# Shaping a helical minibinder against a DUF4352 domain

The starting design is an 89-residue helical minibinder that lies across a largely loop-built surface of a DUF4352 domain-containing protein from an uncultured Acetatifactor species. All structures and outcomes here are computed predictions, and none comes from an experiment.

Target sequence: MKIPRSYEEPQEETKDKYHVGDTWENKTLRMTYTSCYEFTEYNQYNAPADGNKIICAEFEFENIGSSDTTVMYTDFHGYADGYEVNQSYAPDGTGMDFSVKMSAGRKGTGKVAFEVPEGAQEIEIEFSPNFWTSENVIFVYE

Starting binder: MSLDERVHAFADRVIAIADKKGGFLGLSDEQIKEFIREARSLLKEANPNIDPEILDRMVEELEKLMRKGAEPKRFAALLVAQAEWLKRQ

Structure prediction before any mutation:
């Protein structure tokens, strides 16, 4: 029995990967990946474990839909060489945005951070705008 | 004491108590609830006008760290970052 075409379409072999300066959008949200960097201004609680470093990524958001939308730091997940890593709360009030609430047509900015091994070769940040869909976006740390 | 000093003193106290118990998983449900109530109070003081739904989500994230046994320093780091963010709102 032949499997329907729609069954094969969800198996796209690679997702588009986004680099600093790139913009992604769906029907309600536009995101621009504005910068990424290593964060080194630790406080007494957030120094990385030996052999790790903290990386940060920054984004601009625009609500291009017709109702309020919110982006939270929990919508982001970090991966180092395919393994999920912990978010870092390293940016001391200046880098970590916990919630960006935007009414229709408004913009915002946000930052997220992750603790990764110093030797990690492929570091990726995944944004999941809706828990119930597979609409996941990959941003490359480089 | 300033709010900032009280936030840090609370964070340090949580770490010290958790370390004596072998981590957050050594805390009783009552101890976790007491810490979370104190954390909520400090965060509310940092921004009394904050959207209650956002405060609820922030406090829920702190409680998740404790109940899953995260390192106590991660709780402290999150709490301090939350308090600083709230002051800017």
């Amino acid at each position: 029995m032949k499997i329907p075409r729609s069954y094969e379409e969800p198996q796209e072999e690679t997702k588009d990967k986004y680099h600093v300066g790139d913009t992604w959008e769906n029907k309600t949200l536009r995101m621009t990946y504005t910068s990424c960097y290593e964060f080194t201004e630790y406080n007494q609680y957030n120094a990385p474990a030996d052999g790790n470093k903290i990386i940060c990524a920054e984004f601009e958001f625009e609500n291009i839909g017709s109702s309020d939308t919110t982006v939270m730091y929990t919508d982001f997940h970090g991966y180092a060489d395919g393994y999920e890593v912990n978010q870092s709360y390293a940016p001391d009030g200046t880098g970590m945005d916990f919630s960006v609430k935007m009414s229709a047509g408004r913009k915002g900015t946000g930052k997220v951070a992750f603790e990764v091994p110093e030797g990690a070769q492929e570091i990726e940040i995944e944004f999941s705008p809706n828990f119930w869909t597979s609409e996941n976006v990959i941003f490359v740390y480089e | 004491m300033s709010l900032d000093e009280r936030v840090h003193a609370f964070a340090d106290r949580v770490i010290a108590i958790a370390d004596k118990k072998g981590g957050f998983l050594g805390l009783s449900d009552e101890q976790i609830k007491e810490f979370i109530r104190e954390a909520r109070s400090l965060l509310k003081e940092a921004n009394p006008n904050i959207d209650p739904e956002i405060l609820d989500r922030m406090v829920e994230e702190l409680e998740k760290l404790m109940r899953k046994g995260a390192e106590p320093k991660r709780f402290a780091a999150l709490l301090v970052a939350q308090a600083e963010w709230l002051k800017r709102q």

The binder's helix 1 (H8, A11, D12, I15) and part of helix 4 (A76, A77, V80) surround target Y45. Helix 4 also runs past target N86, Y89, F98 and S99, while helix 3 meets target M72. Each design below makes one swap in the binder and is compared with the current lead, initially the starting design.

## Helix 4 and its surroundings

What does R88→N do at the end of helix 4?

The design ranks about level with the current lead, and the swap is not kept. Arginine rests against target G93 and hydrogen-bonds to its backbone. Asparagine keeps just the bond, which suggests that arginine's length and charge add little here.

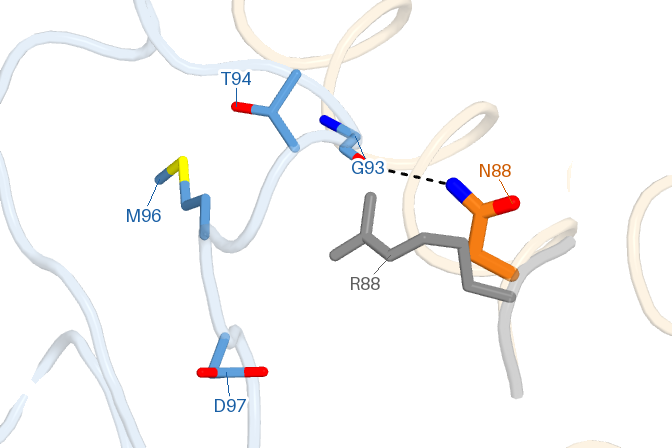
R88→N near target G93, T94, M96 and D97, with the old side chain gray, the new one orange and the target's residues blue. Here and below, any dashes link polar atoms that lie close in one sampled model; a bond that most other predictions lack is treated as absent in the text.

How does L78→F fare in the middle of that helix?

Predicted affinity decreases, so leucine stays. It lies against target Y89 and F98; phenylalanine touches both and adds target Y73, while binder R57 reaches F98. The extra contacts do not explain the loss, though a rigid ring may fit among these aromatics less comfortably than leucine.

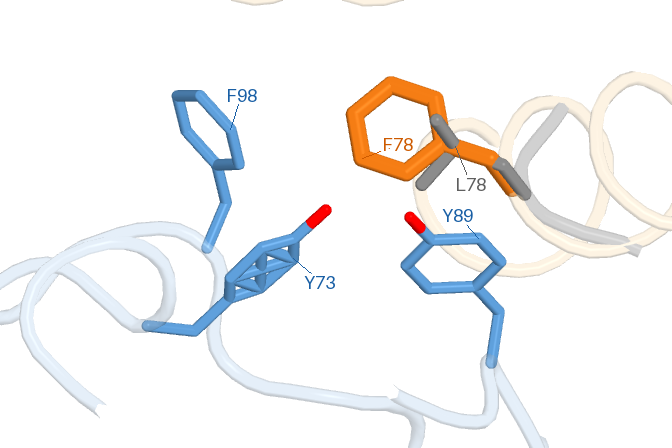
L78→F with target Y73, Y89 and F98.

What happens with A77→Y, one position earlier?

This design scores below the current lead. Alanine sits against target Y45 and Y89. Tyrosine also touches target N46 and hydrogen-bonds to the backbones of Y45 and Y89, and helix 3 gains contacts with target M72, T74 and D75. However, binder D12 and I15 lose their hold on Y45, so the bulky ring probably shifts the binder at the expense of helix 1.

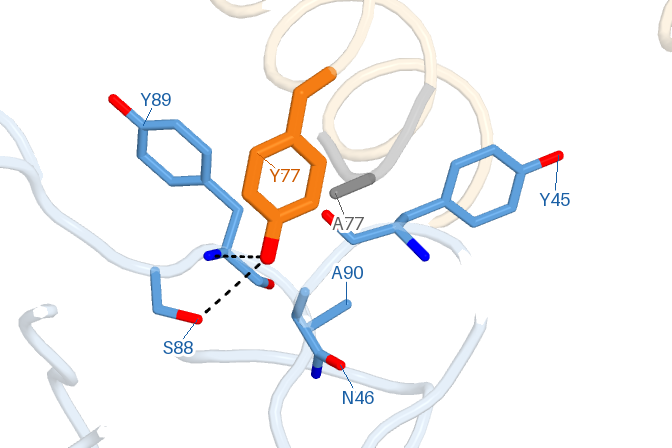
A77→Y with target Y45, N46 and Y89.

Does I54→V matter, over on helix 3?

The ranking hardly moves, and the current lead stands. Isoleucine only grazes target S99, whereas valine settles against it, and binder A81 gains contact with target Y89. This seems to be a tolerant edge of the interface.

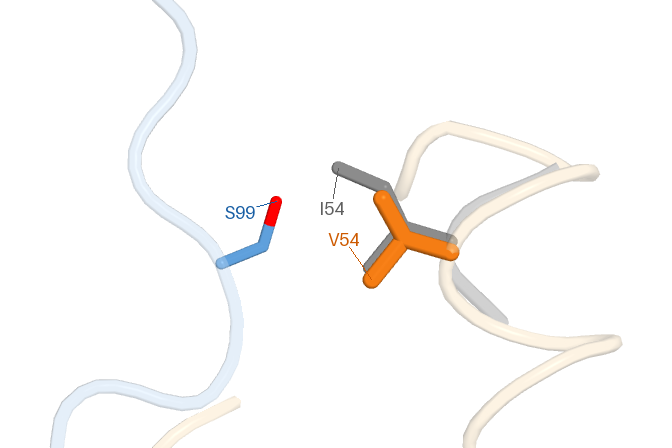
I54→V beside target S99.

What comes of A81→R, back on helix 4?

Predicted affinity decreases sharply. Alanine touches target F98. Arginine touches both Y89 and F98, hydrogen-bonds to the target's P91 backbone and forms salt bridges with its D92 and D97. These look attractive, but fitting a long, charged side chain into a close-packed spot may cost more than they return.

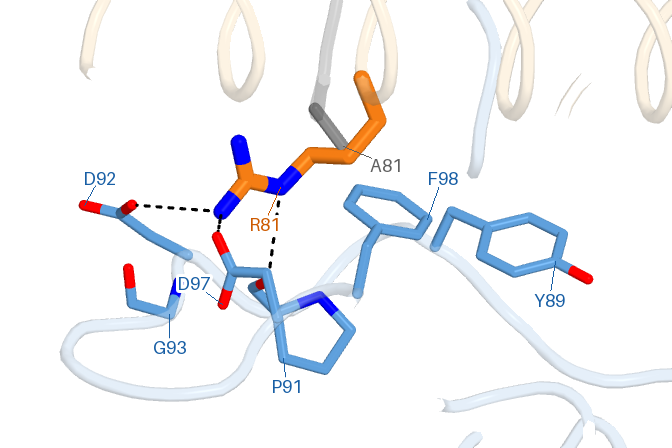
A81→R among target Y89, P91, D92, D97 and F98.

How does the isomer swap L78→I turn out?

It ranks far lower. Leucine's contacts with target Y89 and F98 have no clear counterpart, because this design cannot be placed reliably on the target. Isoleucine is equally large and similarly hydrophobic but branches next to the backbone. Together with the phenylalanine result, this suggests that leucine's particular shape matters.

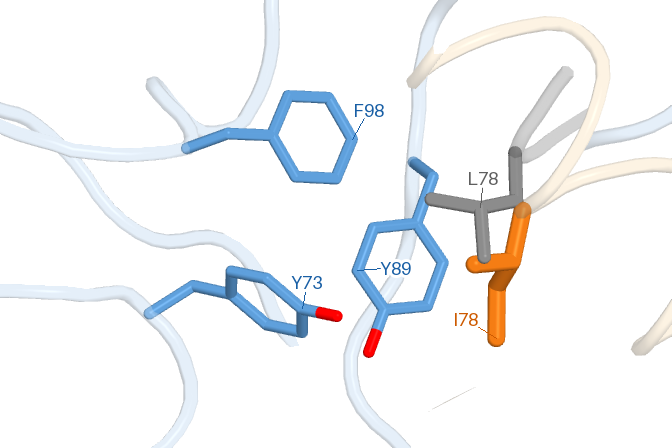
L78→I with target Y73, Y89 and F98.

What is the effect of R74→H, early in helix 4?

The design ranks lower. Arginine leans on target N86 and hydrogen-bonds to Y89. Histidine touches both without that bond, and binder A77 loses contact with Y89. New helix 3 contacts with target Y73 and T74 apparently do not compensate.

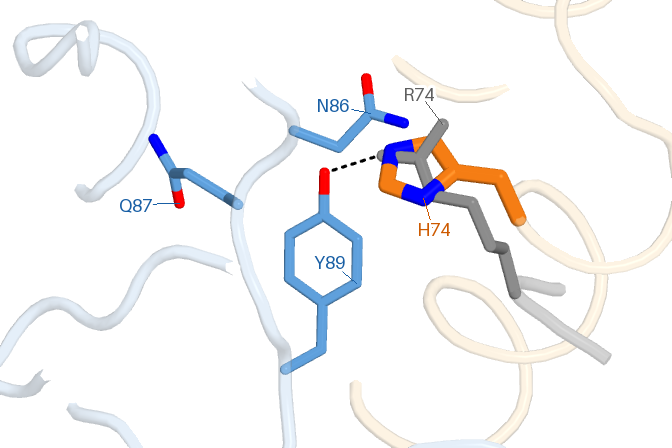
R74→H with target N86, Q87 and Y89.

Where does A81→L leave the design?

It scores below the current lead, which is still the starting design. Leucine keeps alanine's contact with target F98 and adds Y89. Since an uncharged side chain also loses ground, bulk is a likelier shared problem at position 81 than charge.

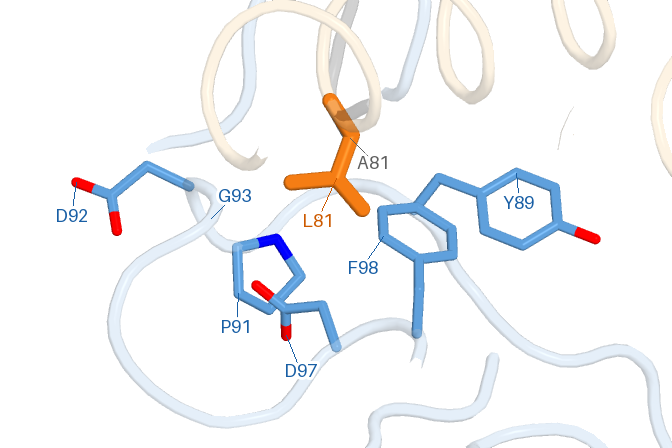
A81→L with target Y89, F98 and nearby loop residues.

## Around target F98 and Y45

What does M58→F change on helix 3?

Predicted affinity increases, and this design becomes the current lead. Methionine has no consistent contact with the target, but phenylalanine reaches target F98, and binder R57 gains a hydrogen bond to target T74. The ring probably extends the hydrophobic patch around F98, putting an idle position to use.

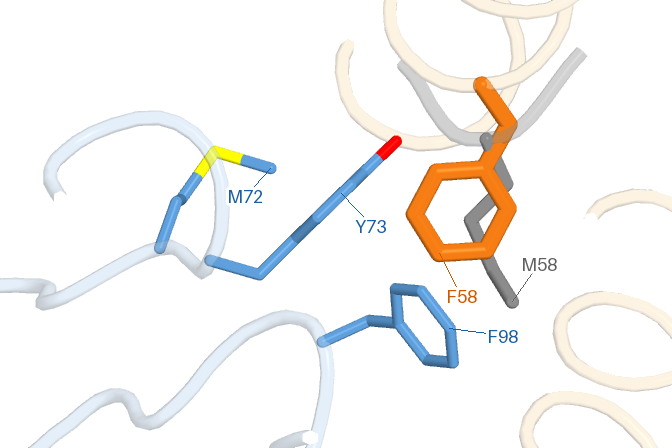
M58→F with target M72, Y73 and F98.

How does helix 1 take A11→I?

The design ranks far below the current lead, and alanine stays. In that lead, alanine just brushes target Y45; isoleucine makes no lasting target contact. Binder D12 loses its hydrogen bond to Y45, I15 loses its contact there, and R57 loses its bond to target T74. The larger side chain plausibly disturbs how helix 1 sits around the tyrosine.

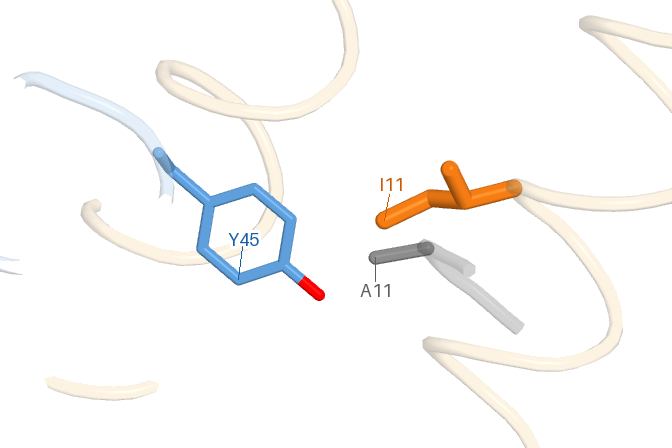
A11→I beside target Y45.

What follows from Q82→L on helix 4?

This design ranks higher and takes over as the current lead, carrying both F58 and L82. Glutamine and leucine each lie against target F98, but leucine offers the ring a wholly nonpolar surface, probably a better match than an amide. Binder F58 now also touches target Y73.

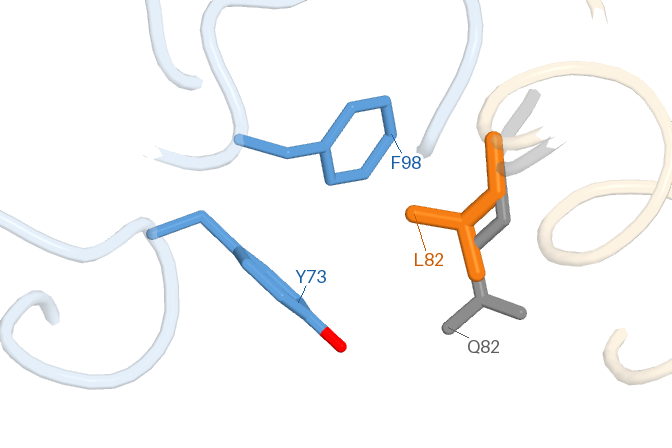
Q82→L with target Y73 and F98.

## Binder position 74

How does R74→Q compare?

Predicted affinity decreases. In place of arginine's contact with target N86 and hydrogen bond to Y89, glutamine only skims N86, Q87 and Y89. Binder R88 also loses a bond it makes in the current lead, to the backbone of target T94. Like histidine, glutamine may be too short to do arginine's job.

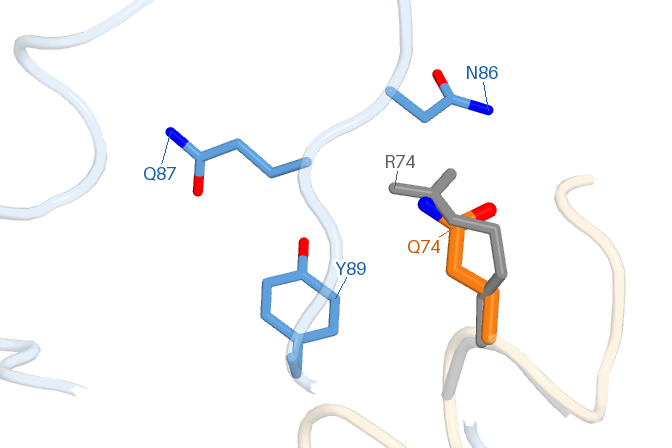
R74→Q with target N86, Q87 and Y89.

And what of R74→K, which keeps the positive charge?

It scores far below the current lead, so arginine remains. Lysine forms a salt bridge with target E115 instead of engaging N86 and Y89, and binder R88 again loses its bond to target T94. Charge alone is apparently not enough. Every replacement forfeits the Y89 hydrogen bond, pointing to the reach and geometry of arginine's flat guanidinium group.

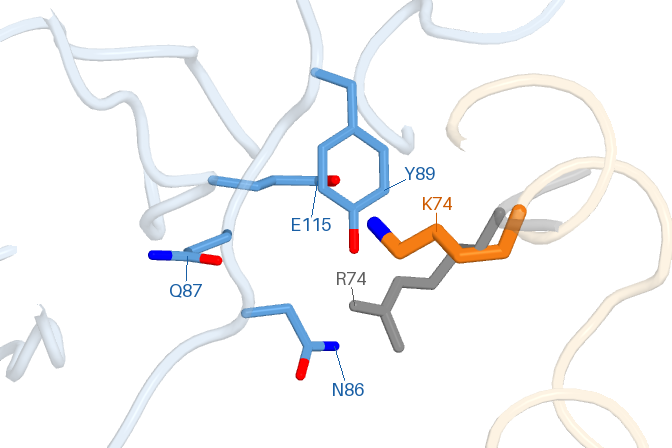
R74→K with target N86, Q87, Y89 and E115.

## Helix 3 and the middle of helix 4

What does the polar swap I54→N bring?

Predicted affinity is essentially unchanged, and the swap is not adopted. Isoleucine lightly touches target M72 and S99, while asparagine hydrogen-bonds to S99. At an edge, such a bond may merely replace one with water. Binder R88 loses its bond to target T94 here too, so that loss alone is unlikely to explain the results at position 74.

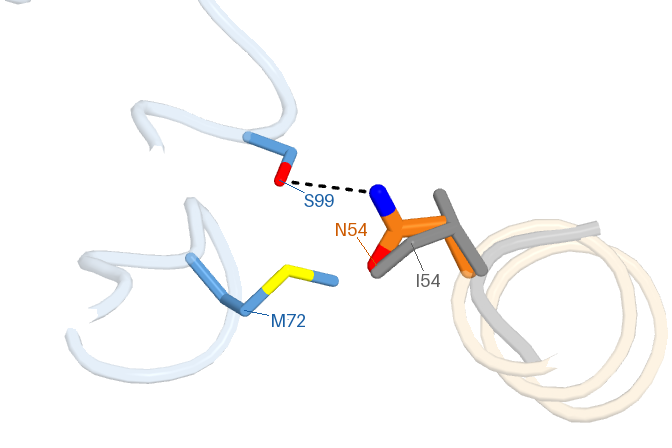
I54→N with target M72 and S99.

Does shortening an acidic side chain with E61→D make a difference?

The design scores about the same, and glutamate stays. It rests on target T74, whereas aspartate touches and hydrogen-bonds to target Y73. Binder F58 gains target M72, and R88 loses its T94 bond. The exchanges appear to balance out.

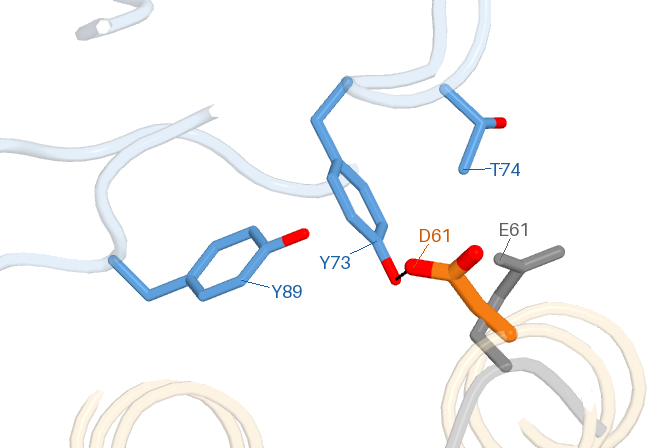
E61→D with target Y73, T74 and Y89.

How does A81→V play out on helix 4?

Predicted affinity decreases steeply. In the current lead, alanine already touches target Y89 and F98. Valine adds target P91, and binder R74 gains a bond to the backbone of target Q87 while R88 loses its own to T94. Every larger residue tried here ranks lower, suggesting a tight space; valine is also less suited to a helix than alanine.

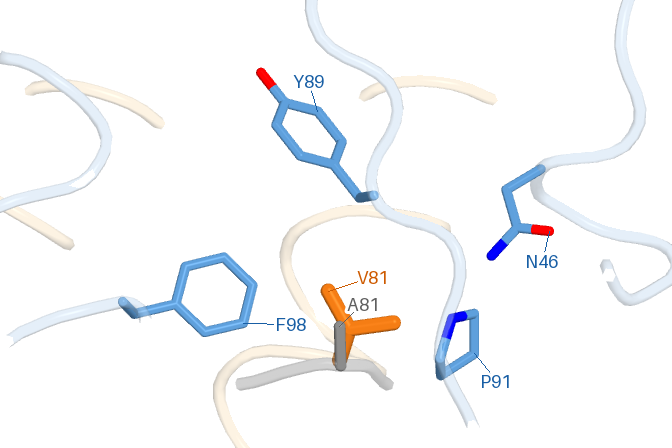
A81→V with target N46, Y89, P91 and F98.

What results from R57→W on helix 3?

It ranks alongside the current lead, which is retained. Both side chains lie against target M72, and tryptophan adds a hydrogen bond to target T74. The position seems to accept a long side chain whether charged or aromatic.

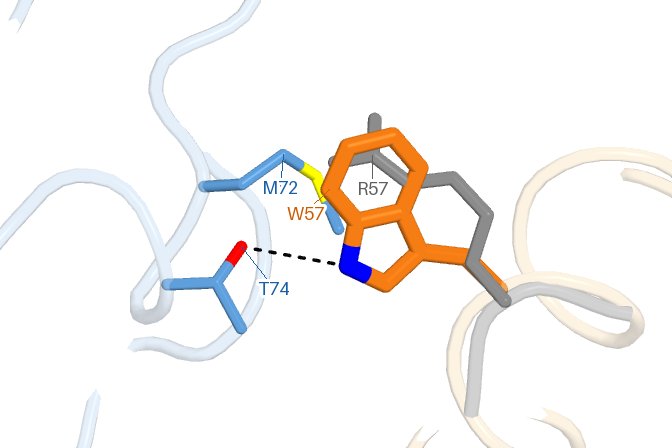
R57→W with target M72 and T74.

## The interface as a whole

The best design overall carries M58→F/Q82→L. It ranks far higher than the starting design, and its interface is predicted with confidence.

Final binder: MSLDERVHAFADRVIAIADKKGGFLGLSDEQIKEFIREARSLLKEANPNIDPEILDRFVEELEKLMRKGAEPKRFAALLVALAEWLKRQ

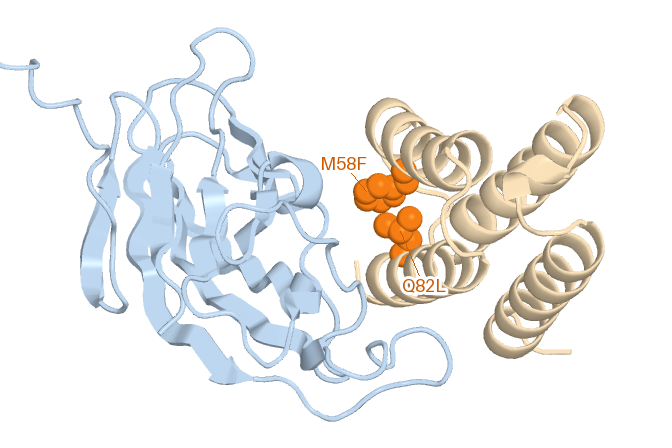
The final complex, with the target pale blue, the binder pale orange and the side chains that differ from the start as orange spheres.

The predictions favor close nonpolar packing against the target's aromatic residues. Around target F98, Y73 and Y89, the binder does best with phenylalanine at 58 and leucine at 78 and 82. They also favor small alanines at binder positions 11, 77 and 81, and arginine at 74 to hydrogen-bond to target Y89. Binder H8, D12, I15, A76 and V80 enclose target Y45, and W85 covers target F98 and S99, although these binder positions are untested.

Binder positions 54, 57, 61 and 88 tolerate the swaps tried, without a predicted gain. The changes to avoid are enlarging the alanines at 11, 77 and 81, altering the shape of L78 and replacing R74, even when the swap offers new hydrogen bonds or salt bridges.